# Mutations in a minibinder against antibiotic biosynthesis monooxygenase

The target was an antibiotic biosynthesis monooxygenase from Bacteroidota.

Target sequence: MLIRIAEVEIAADYLNAYKKILQEEAEATVRLEPGVITIFPMYQKENLNHIRILEIYANQEAYAAHLKTPHFLKYKTSTQKMVKSLKLVDMQALDADLMNKIFLKLKL

Starting binder sequence: SLEEELEIAKQNLKIAKQEKKELIEAAGPIFEKEDAEDKEGKKYYLSIKSQLKERIADLEELIEELEEALQ

Structure prediction before any mutation:
């Protein structure tokens, strides 16, 4: 399981456009790619142009497949000019078995 | 400060190079072929590859300018 947090700072003029494009990309990714467990976009409440995206892939092959999809490639080419800063932080779950229990709470 | 701007530029350069490397490794074998089946995907791939190349060059120039200013 591959876990990453993308830390993105967006140019103020593009914030609304970027959030719409990101929401569409996240929805398409989760729907179309069974190997992508989550793309979960968030923004800082007190710094709205600071985006955080939790990304969880089943494995390296799922990540490589994601990079080849037209919806991901379209997202990247459409948003390059909007991004002032990007940091990619690789993460490790403290307890991967706990994730199953946590995600069961999202049902109904 | 100029030191902070330089550090941000260096971090952005590192990420842009990582993104370009990962993109080419994952998608290059599919889309760099003349007869690639997914024409729309190839168009987007070539566009982002070009944009990342330009971004890297711009960051390298910015870093050089900042380093000169800090001498």
């Amino acid at each position: 399981m591959l876990i990453r947090i993308a830390e993105v700072e967006i140019a103020a003029d593009y914030l609304n456009a970027y959030k719409k494009i990101l929401q569409e990309e996240a929805e398409a990714t989760v729907r179309l790619e069974p190997g992508v467990i989550t793309i979960f976009p968030m923004y800082q409440k007190e710094n709205l142009n600071h985006i955080r995206i939790l990304e969880i892939y089943a494995n390296q092959e799922a990540y490589a497949a994601h990079l080849k999809t037209p919806h991901f490639l379209k997202y990247k080419t459409s948003t390059q000019k909007m991004v002032k800063s990007l940091k990619l932080v690789d993460m490790q779950a403290l307890d991967a078995d706990l994730m199953n229990k946590i995600f069961l709470k999202l049902k109904l | 400060s100029l030191e902070e701007e330089l550090e941000i530029a260096k971090q952005n350069l590192k990420i842009a190079k990582q993104e370009k490397k990962e993109l080419i490794e994952a998608a290059g074998p599919i889309f760099e072929k003349e007869d690639a089946e997914d024409k729309e995907g190839k168009k987007y791939y070539l566009s982002i590859k070009s944009q990342l190349k330009e971004r890297i060059a711009d960051l390298e120039e910015l870093i050089e300018e900042l380093e000169e200013a800090l001498q």

Nothing here was measured; every structure and every effect on binding was computed.

## Trial 1: I15K

Binder I15, on helix 1, rested against target strand residues L86 and L88. Predicted binding after I15K was worse than that of the running best, the starting design. The variant could not be placed reliably on the target. A charged lysine probably suited the two nonpolar leucines poorly.

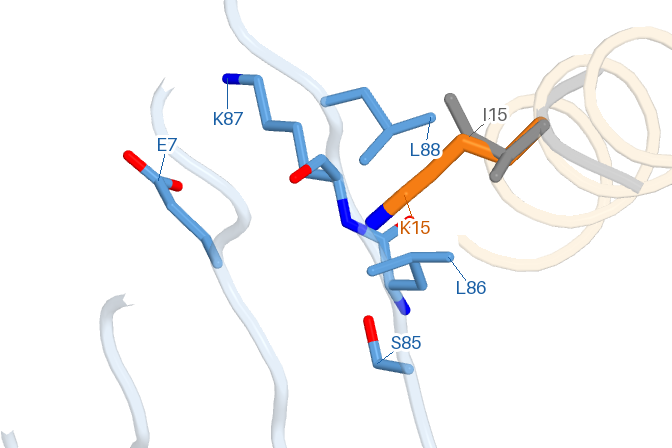
I15K laid onto the earlier design's pose, with the old side chain gray, the new one orange and target residues, including L86, K87 and L88, blue. Here and below, any dashes link polar atoms that lie close in one sampled model; only those that persist from model to model count as bonds in the text.

## Trial 2: S47Q

Binder S47, on helix 2, only grazed target T77. Carrying S47Q, the design was predicted to be a stronger binder, and it became the running best. Q47 settled against T77, so the longer side chain likely closed a gap that serine could not span.

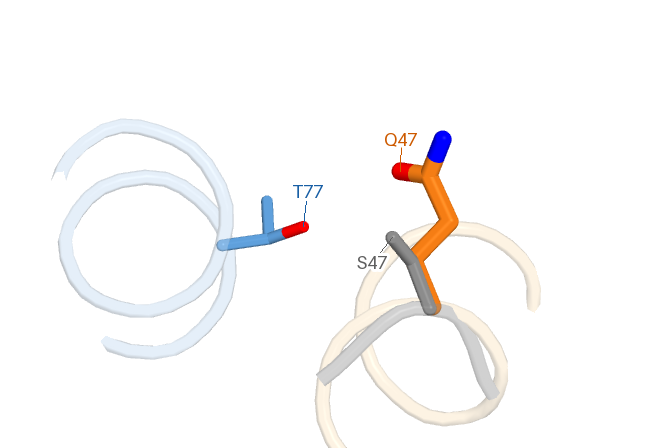
S47Q beside target T77.

## Trial 3: L23Y

Binder L23, on helix 1, made marginal contact with target L67 and L73. Introducing L23Y sharply lowered the predicted affinity, and leucine stayed. No dependable bound structure emerged. The tyrosine ring may have been too large for the space between binder and target.

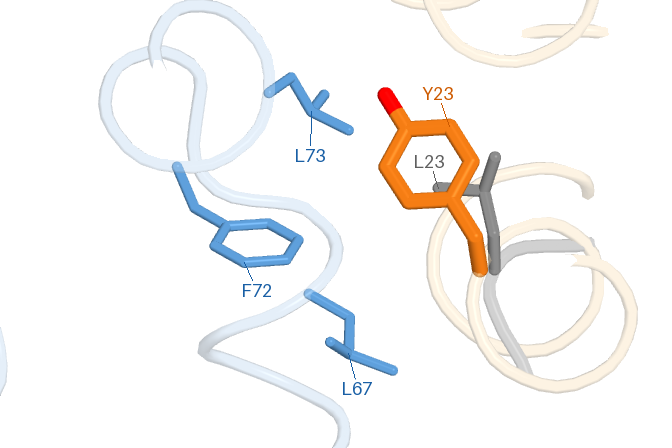
L23Y laid onto the earlier design's pose, near target L67, F72 and L73.

## Trial 4: G41L

Binder G41, on helix 2, lay just within reach of target P70 and L73. The computed effect of G41L was strongly detrimental, and the mutation was dropped. The variant's placement on the target was uncertain. Glycine, lacking a side chain, probably allowed a close approach that leucine obstructed.

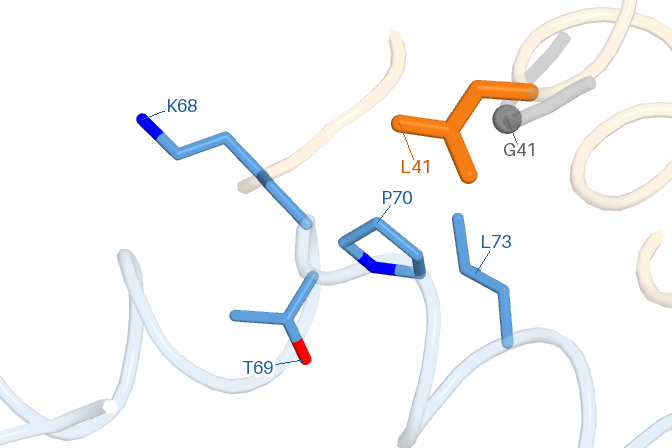
G41L with target K68, T69, P70 and L73.

## Trial 5: F31Q

Binder F31, on helix 1, lay against target K68 and L73. For the F31Q variant, binding was expected to be weaker than the running best's, so phenylalanine remained. Q31 lost L73 and only brushed K68, suggesting that a flexible polar group could not replace the ring's broad nonpolar face.

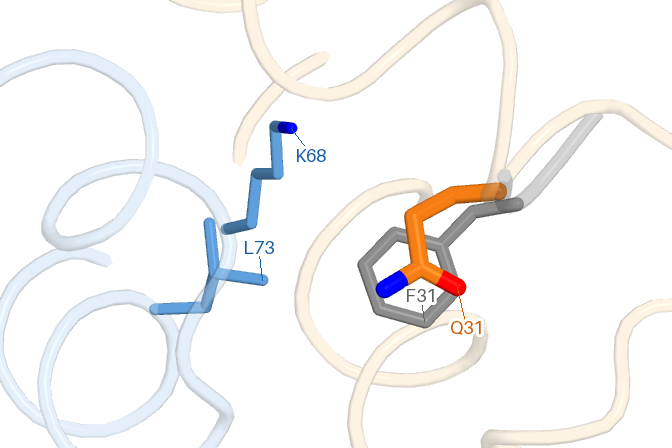
F31Q beside target K68 and L73.

## Trial 6: I48Y

Binder I48, on helix 2, contacted K76, T77 and Q80 on a target helix. Placed in the running best, I48Y appeared highly favorable to predicted binding and was carried forward with S47Q.

Y48 lay against K76 and Q80, where its ring plausibly covered their long side chains better than isoleucine had. Elsewhere, binder I15 reached target K87 and binder E40 reached target P70, while binder Q51 lost its hydrogen bond to target T77. A small shift of the whole binder may therefore have contributed.

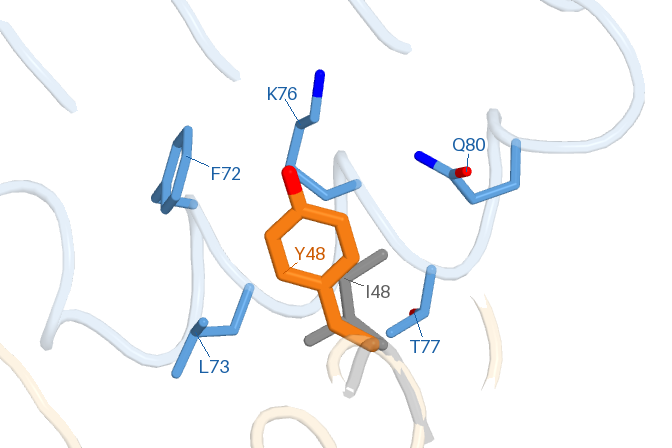
I48Y among target F72, L73, K76, T77 and Q80.

## Trial 7: Q47E

Binder Q47 leaned on target T77. Modelled binding after Q47E was on par with that of the running best, which kept glutamine. E47 made the same contact, so side-chain length seemed to matter more here than charge.

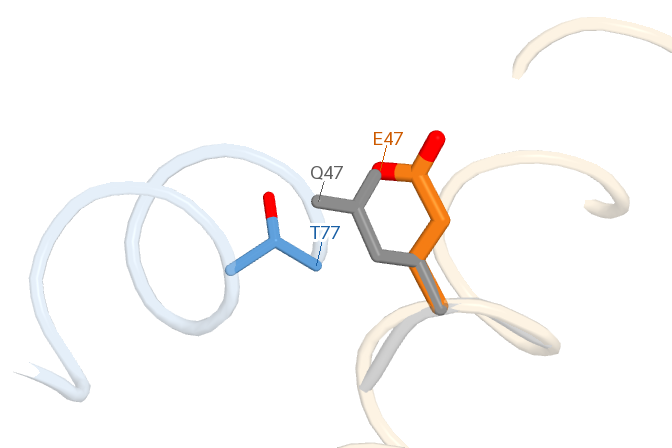
Q47E beside target T77.

## Trial 8: I15T

Binder I15 now touched target L86, K87 and L88. With I15T, the design was predicted to bind more strongly, and the running best became S47Q+I48Y+I15T. T15 stayed against L86 and L88 and added a hydrogen bond to the L86 backbone. Threonine is branched like isoleucine but carries a hydroxyl, which likely let it satisfy an exposed backbone group on the strand while keeping nonpolar contact.

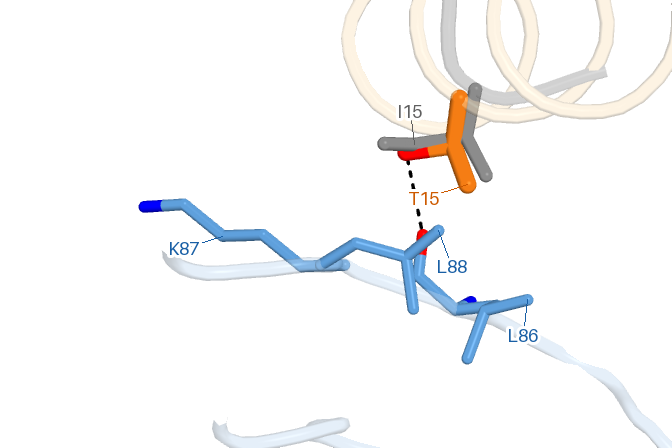
I15T with target L86, K87 and L88.

## Trial 9: Y48E

Binder Y48 covered target K76 and Q80. Introducing Y48E lowered the computed affinity, and tyrosine was retained. E48 touched only K76 and formed no salt bridge despite the opposite charge. Binder F31, Y44 and Q51 lost their packing against target L73, T77 and Q80, respectively, although binder R55 reached Q80. The ring probably supported the surrounding interface as well as its own contacts.

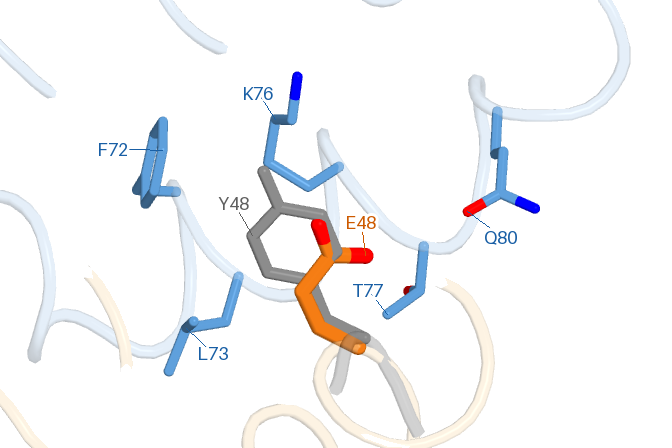
Y48E among target F72, L73, K76, T77 and Q80.

## Trial 10: E19Y

Binder E19, on helix 1, formed a salt bridge with target K76. The predicted effect of E19Y was severely detrimental, and glutamate stayed. Y19 lay against target L86 and L88 instead. Other contacts rearranged, with binder F31 leaving target L73 and binder Y48 moving from target Q80 to T77. The new contacts apparently could not make up for the lost charge pair and disturbed packing.

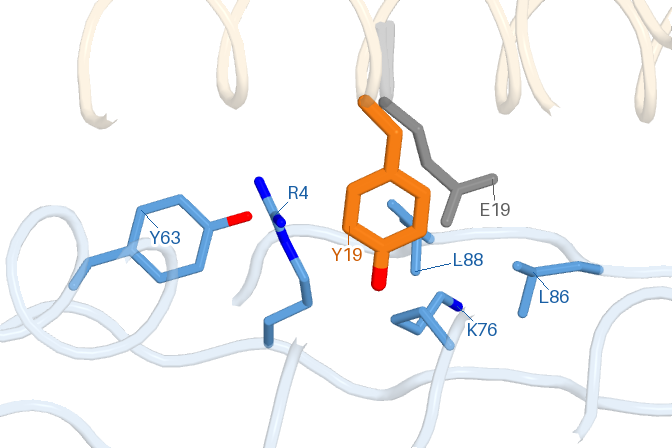
E19Y with target R4, Y63, K76, L86 and L88.

## Trial 11: F31Y

Binder F31 still sat against target K68 and L73. For the F31Y variant, expected binding was about level with the running best's, and it was not adopted. Y31 kept both contacts and hydrogen-bonded to the K68 backbone. Binder N12 gained a hydrogen bond to target S85, while binder E40 lost target P70. The ring seemed to be what counted, with little net gain from the hydroxyl.

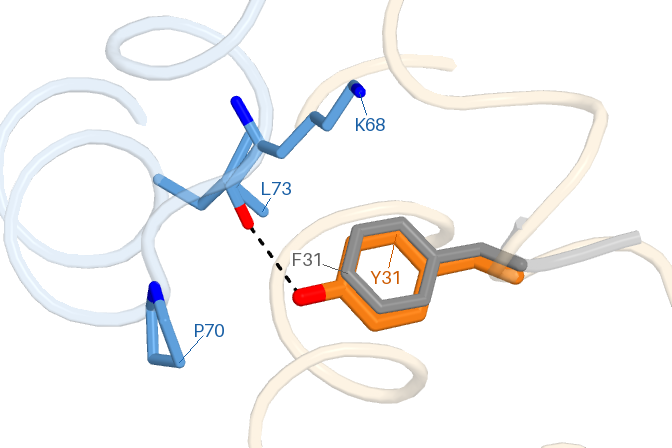
F31Y near target K68, P70 and L73.

## Trial 12: Q18V

Binder Q18, on helix 1, skimmed target R4 and L88. In the running best, Q18V seemed inconsequential for predicted binding and was left out. V18 made no consistent contact with the target, so glutamine had probably contributed little.

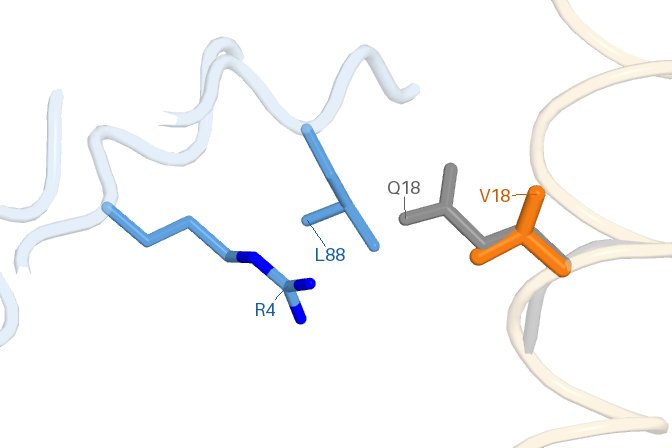
Q18V near target R4 and L88.

## Trial 13: E22D

Binder E22, on helix 1, formed a salt bridge with target R4 and both touched and hydrogen-bonded to target Y63. Computed binding after E22D roughly matched that of the running best, which stood. The shorter D22 kept both Y63 interactions but lost the salt bridge, suggesting that this charge pair was dispensable.

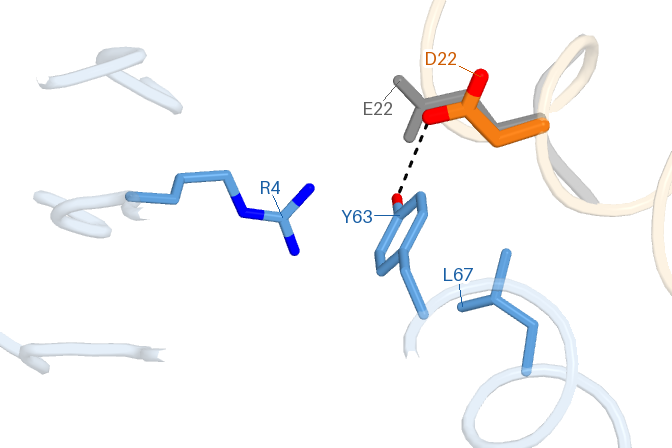
E22D with target R4, Y63 and L67.

## Trial 14: G41K

Binder G41 had only faint contact with target P70 and L73. Carrying G41K, the design was predicted to be a weaker binder, so glycine remained. K41 pressed against P70, but binder E40 lost that residue, binder Y44 lost target T77, and binder Y48 exchanged target Q80 for F72. As with leucine, added bulk likely disturbed the seating of helix 2, though flexible lysine may have been easier to accommodate.

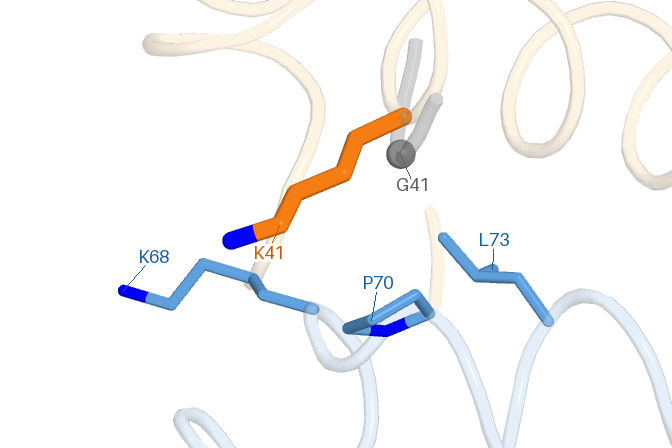
G41K near target K68, P70 and L73.

## Trial 15: N12D

Binder N12, on helix 1, hydrogen-bonded to the backbone of target K84 and L86 and touched S85. Introducing N12D left the predicted affinity about the same, and asparagine was kept. D12 retained the L86 bond and S85 contact but traded the K84 bond for one to S85. Binder R55 took up a bond to the K84 backbone, so gains and losses probably balanced.

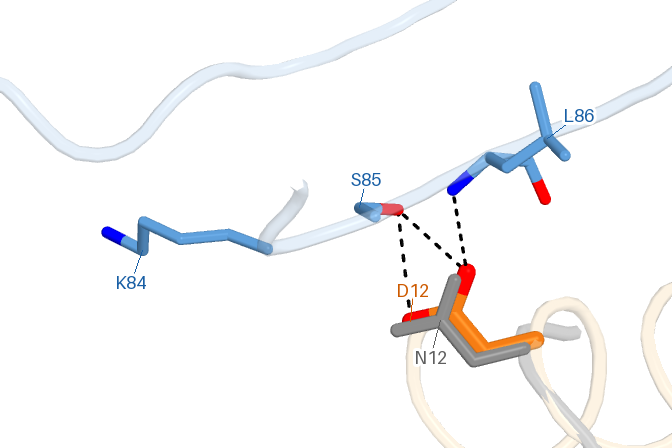
N12D beside target K84, S85 and L86.

## Trial 16: Y45F

Binder Y45, on helix 2, scarcely reached target L73. The modelled effect of Y45F was neutral, leaving the running best unchanged. F45 was equally peripheral, which suggested that the hydroxyl did little at the interface.

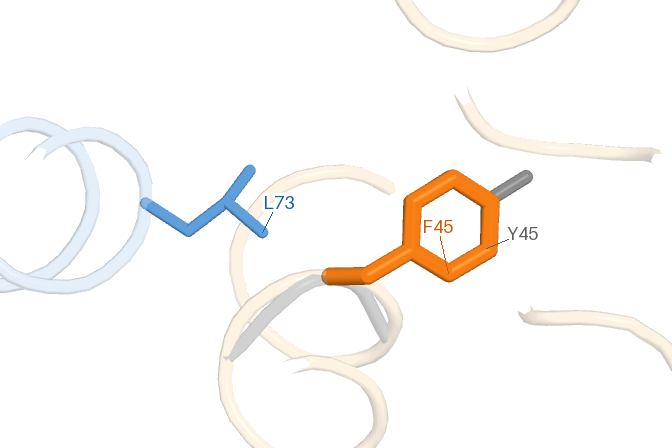
Y45F near target L73.

## Trial 17: Q51F

In the running best, binder Q51 on helix 2 touched target T77 and Q80 and again hydrogen-bonded to the T77 backbone. For the Q51F variant, binding was expected to be weaker, and it was set aside. F51 kept only Q80. Among other shifts, binder Y48 moved from target Q80 to F72, and binder E40 lost target P70. The ring could not supply glutamine's hydrogen bond, and its bulk may have displaced its neighbors.

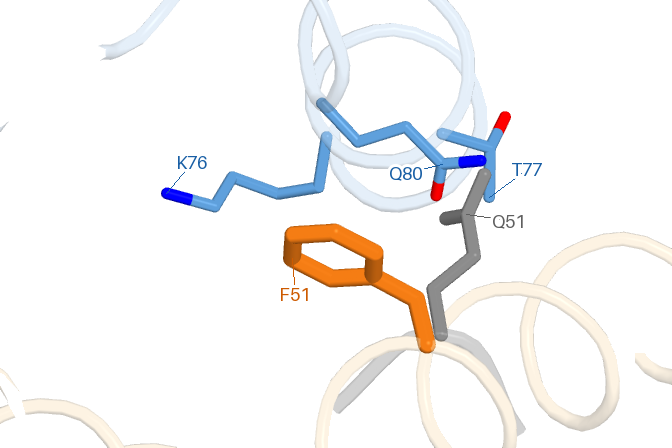
Q51F with target K76, T77 and Q80.

## The best design

The best design overall carried I15T+S47Q+I48Y. It was predicted to bind far better than the start, with a confidently modelled interface.

Final sequence: SLEEELEIAKQNLKTAKQEKKELIEAAGPIFEKEDAEDKEGKKYYLQYKSQLKERIADLEELIEELEEALQ

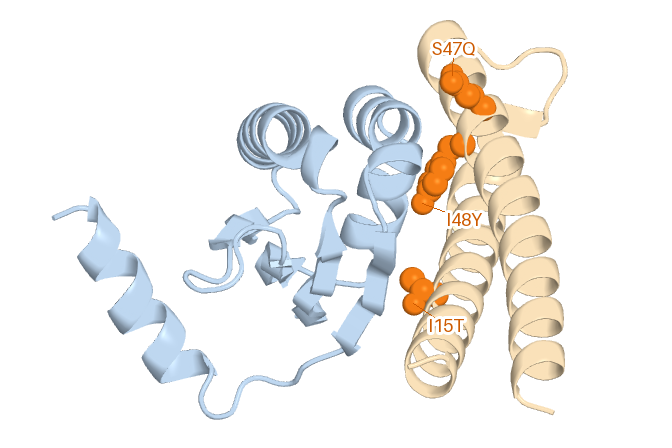
The final complex, with the target pale blue, the binder pale orange and the side chains of I15T+S47Q+I48Y as orange spheres.

## What this target wants from a binder

Against the target's helices, the predictions favored aromatic rings: tyrosine at binder position 48, over target K76 and Q80, and phenylalanine or tyrosine at 31, over target K68 and L73. They also favored glutamate at 19 to pair with target K76. Around target T77, they preferred the reach of glutamine or glutamate at 47 and a hydrogen-bonding glutamine at 51. Either acidic residue at 22 served for target Y63.

Along the target's K84–L88 strand, the predictions favored small side chains able to hydrogen-bond to the backbone: threonine at binder position 15, and asparagine or aspartate at 12. Peripheral positions 18 and 45 tolerated the mutations tried.

The predictions disfavored bulk in place of binder G41, tyrosine at 19 or 23, lysine at 15, phenylalanine at 51, and flexible polar replacements for the rings at 31 and 48.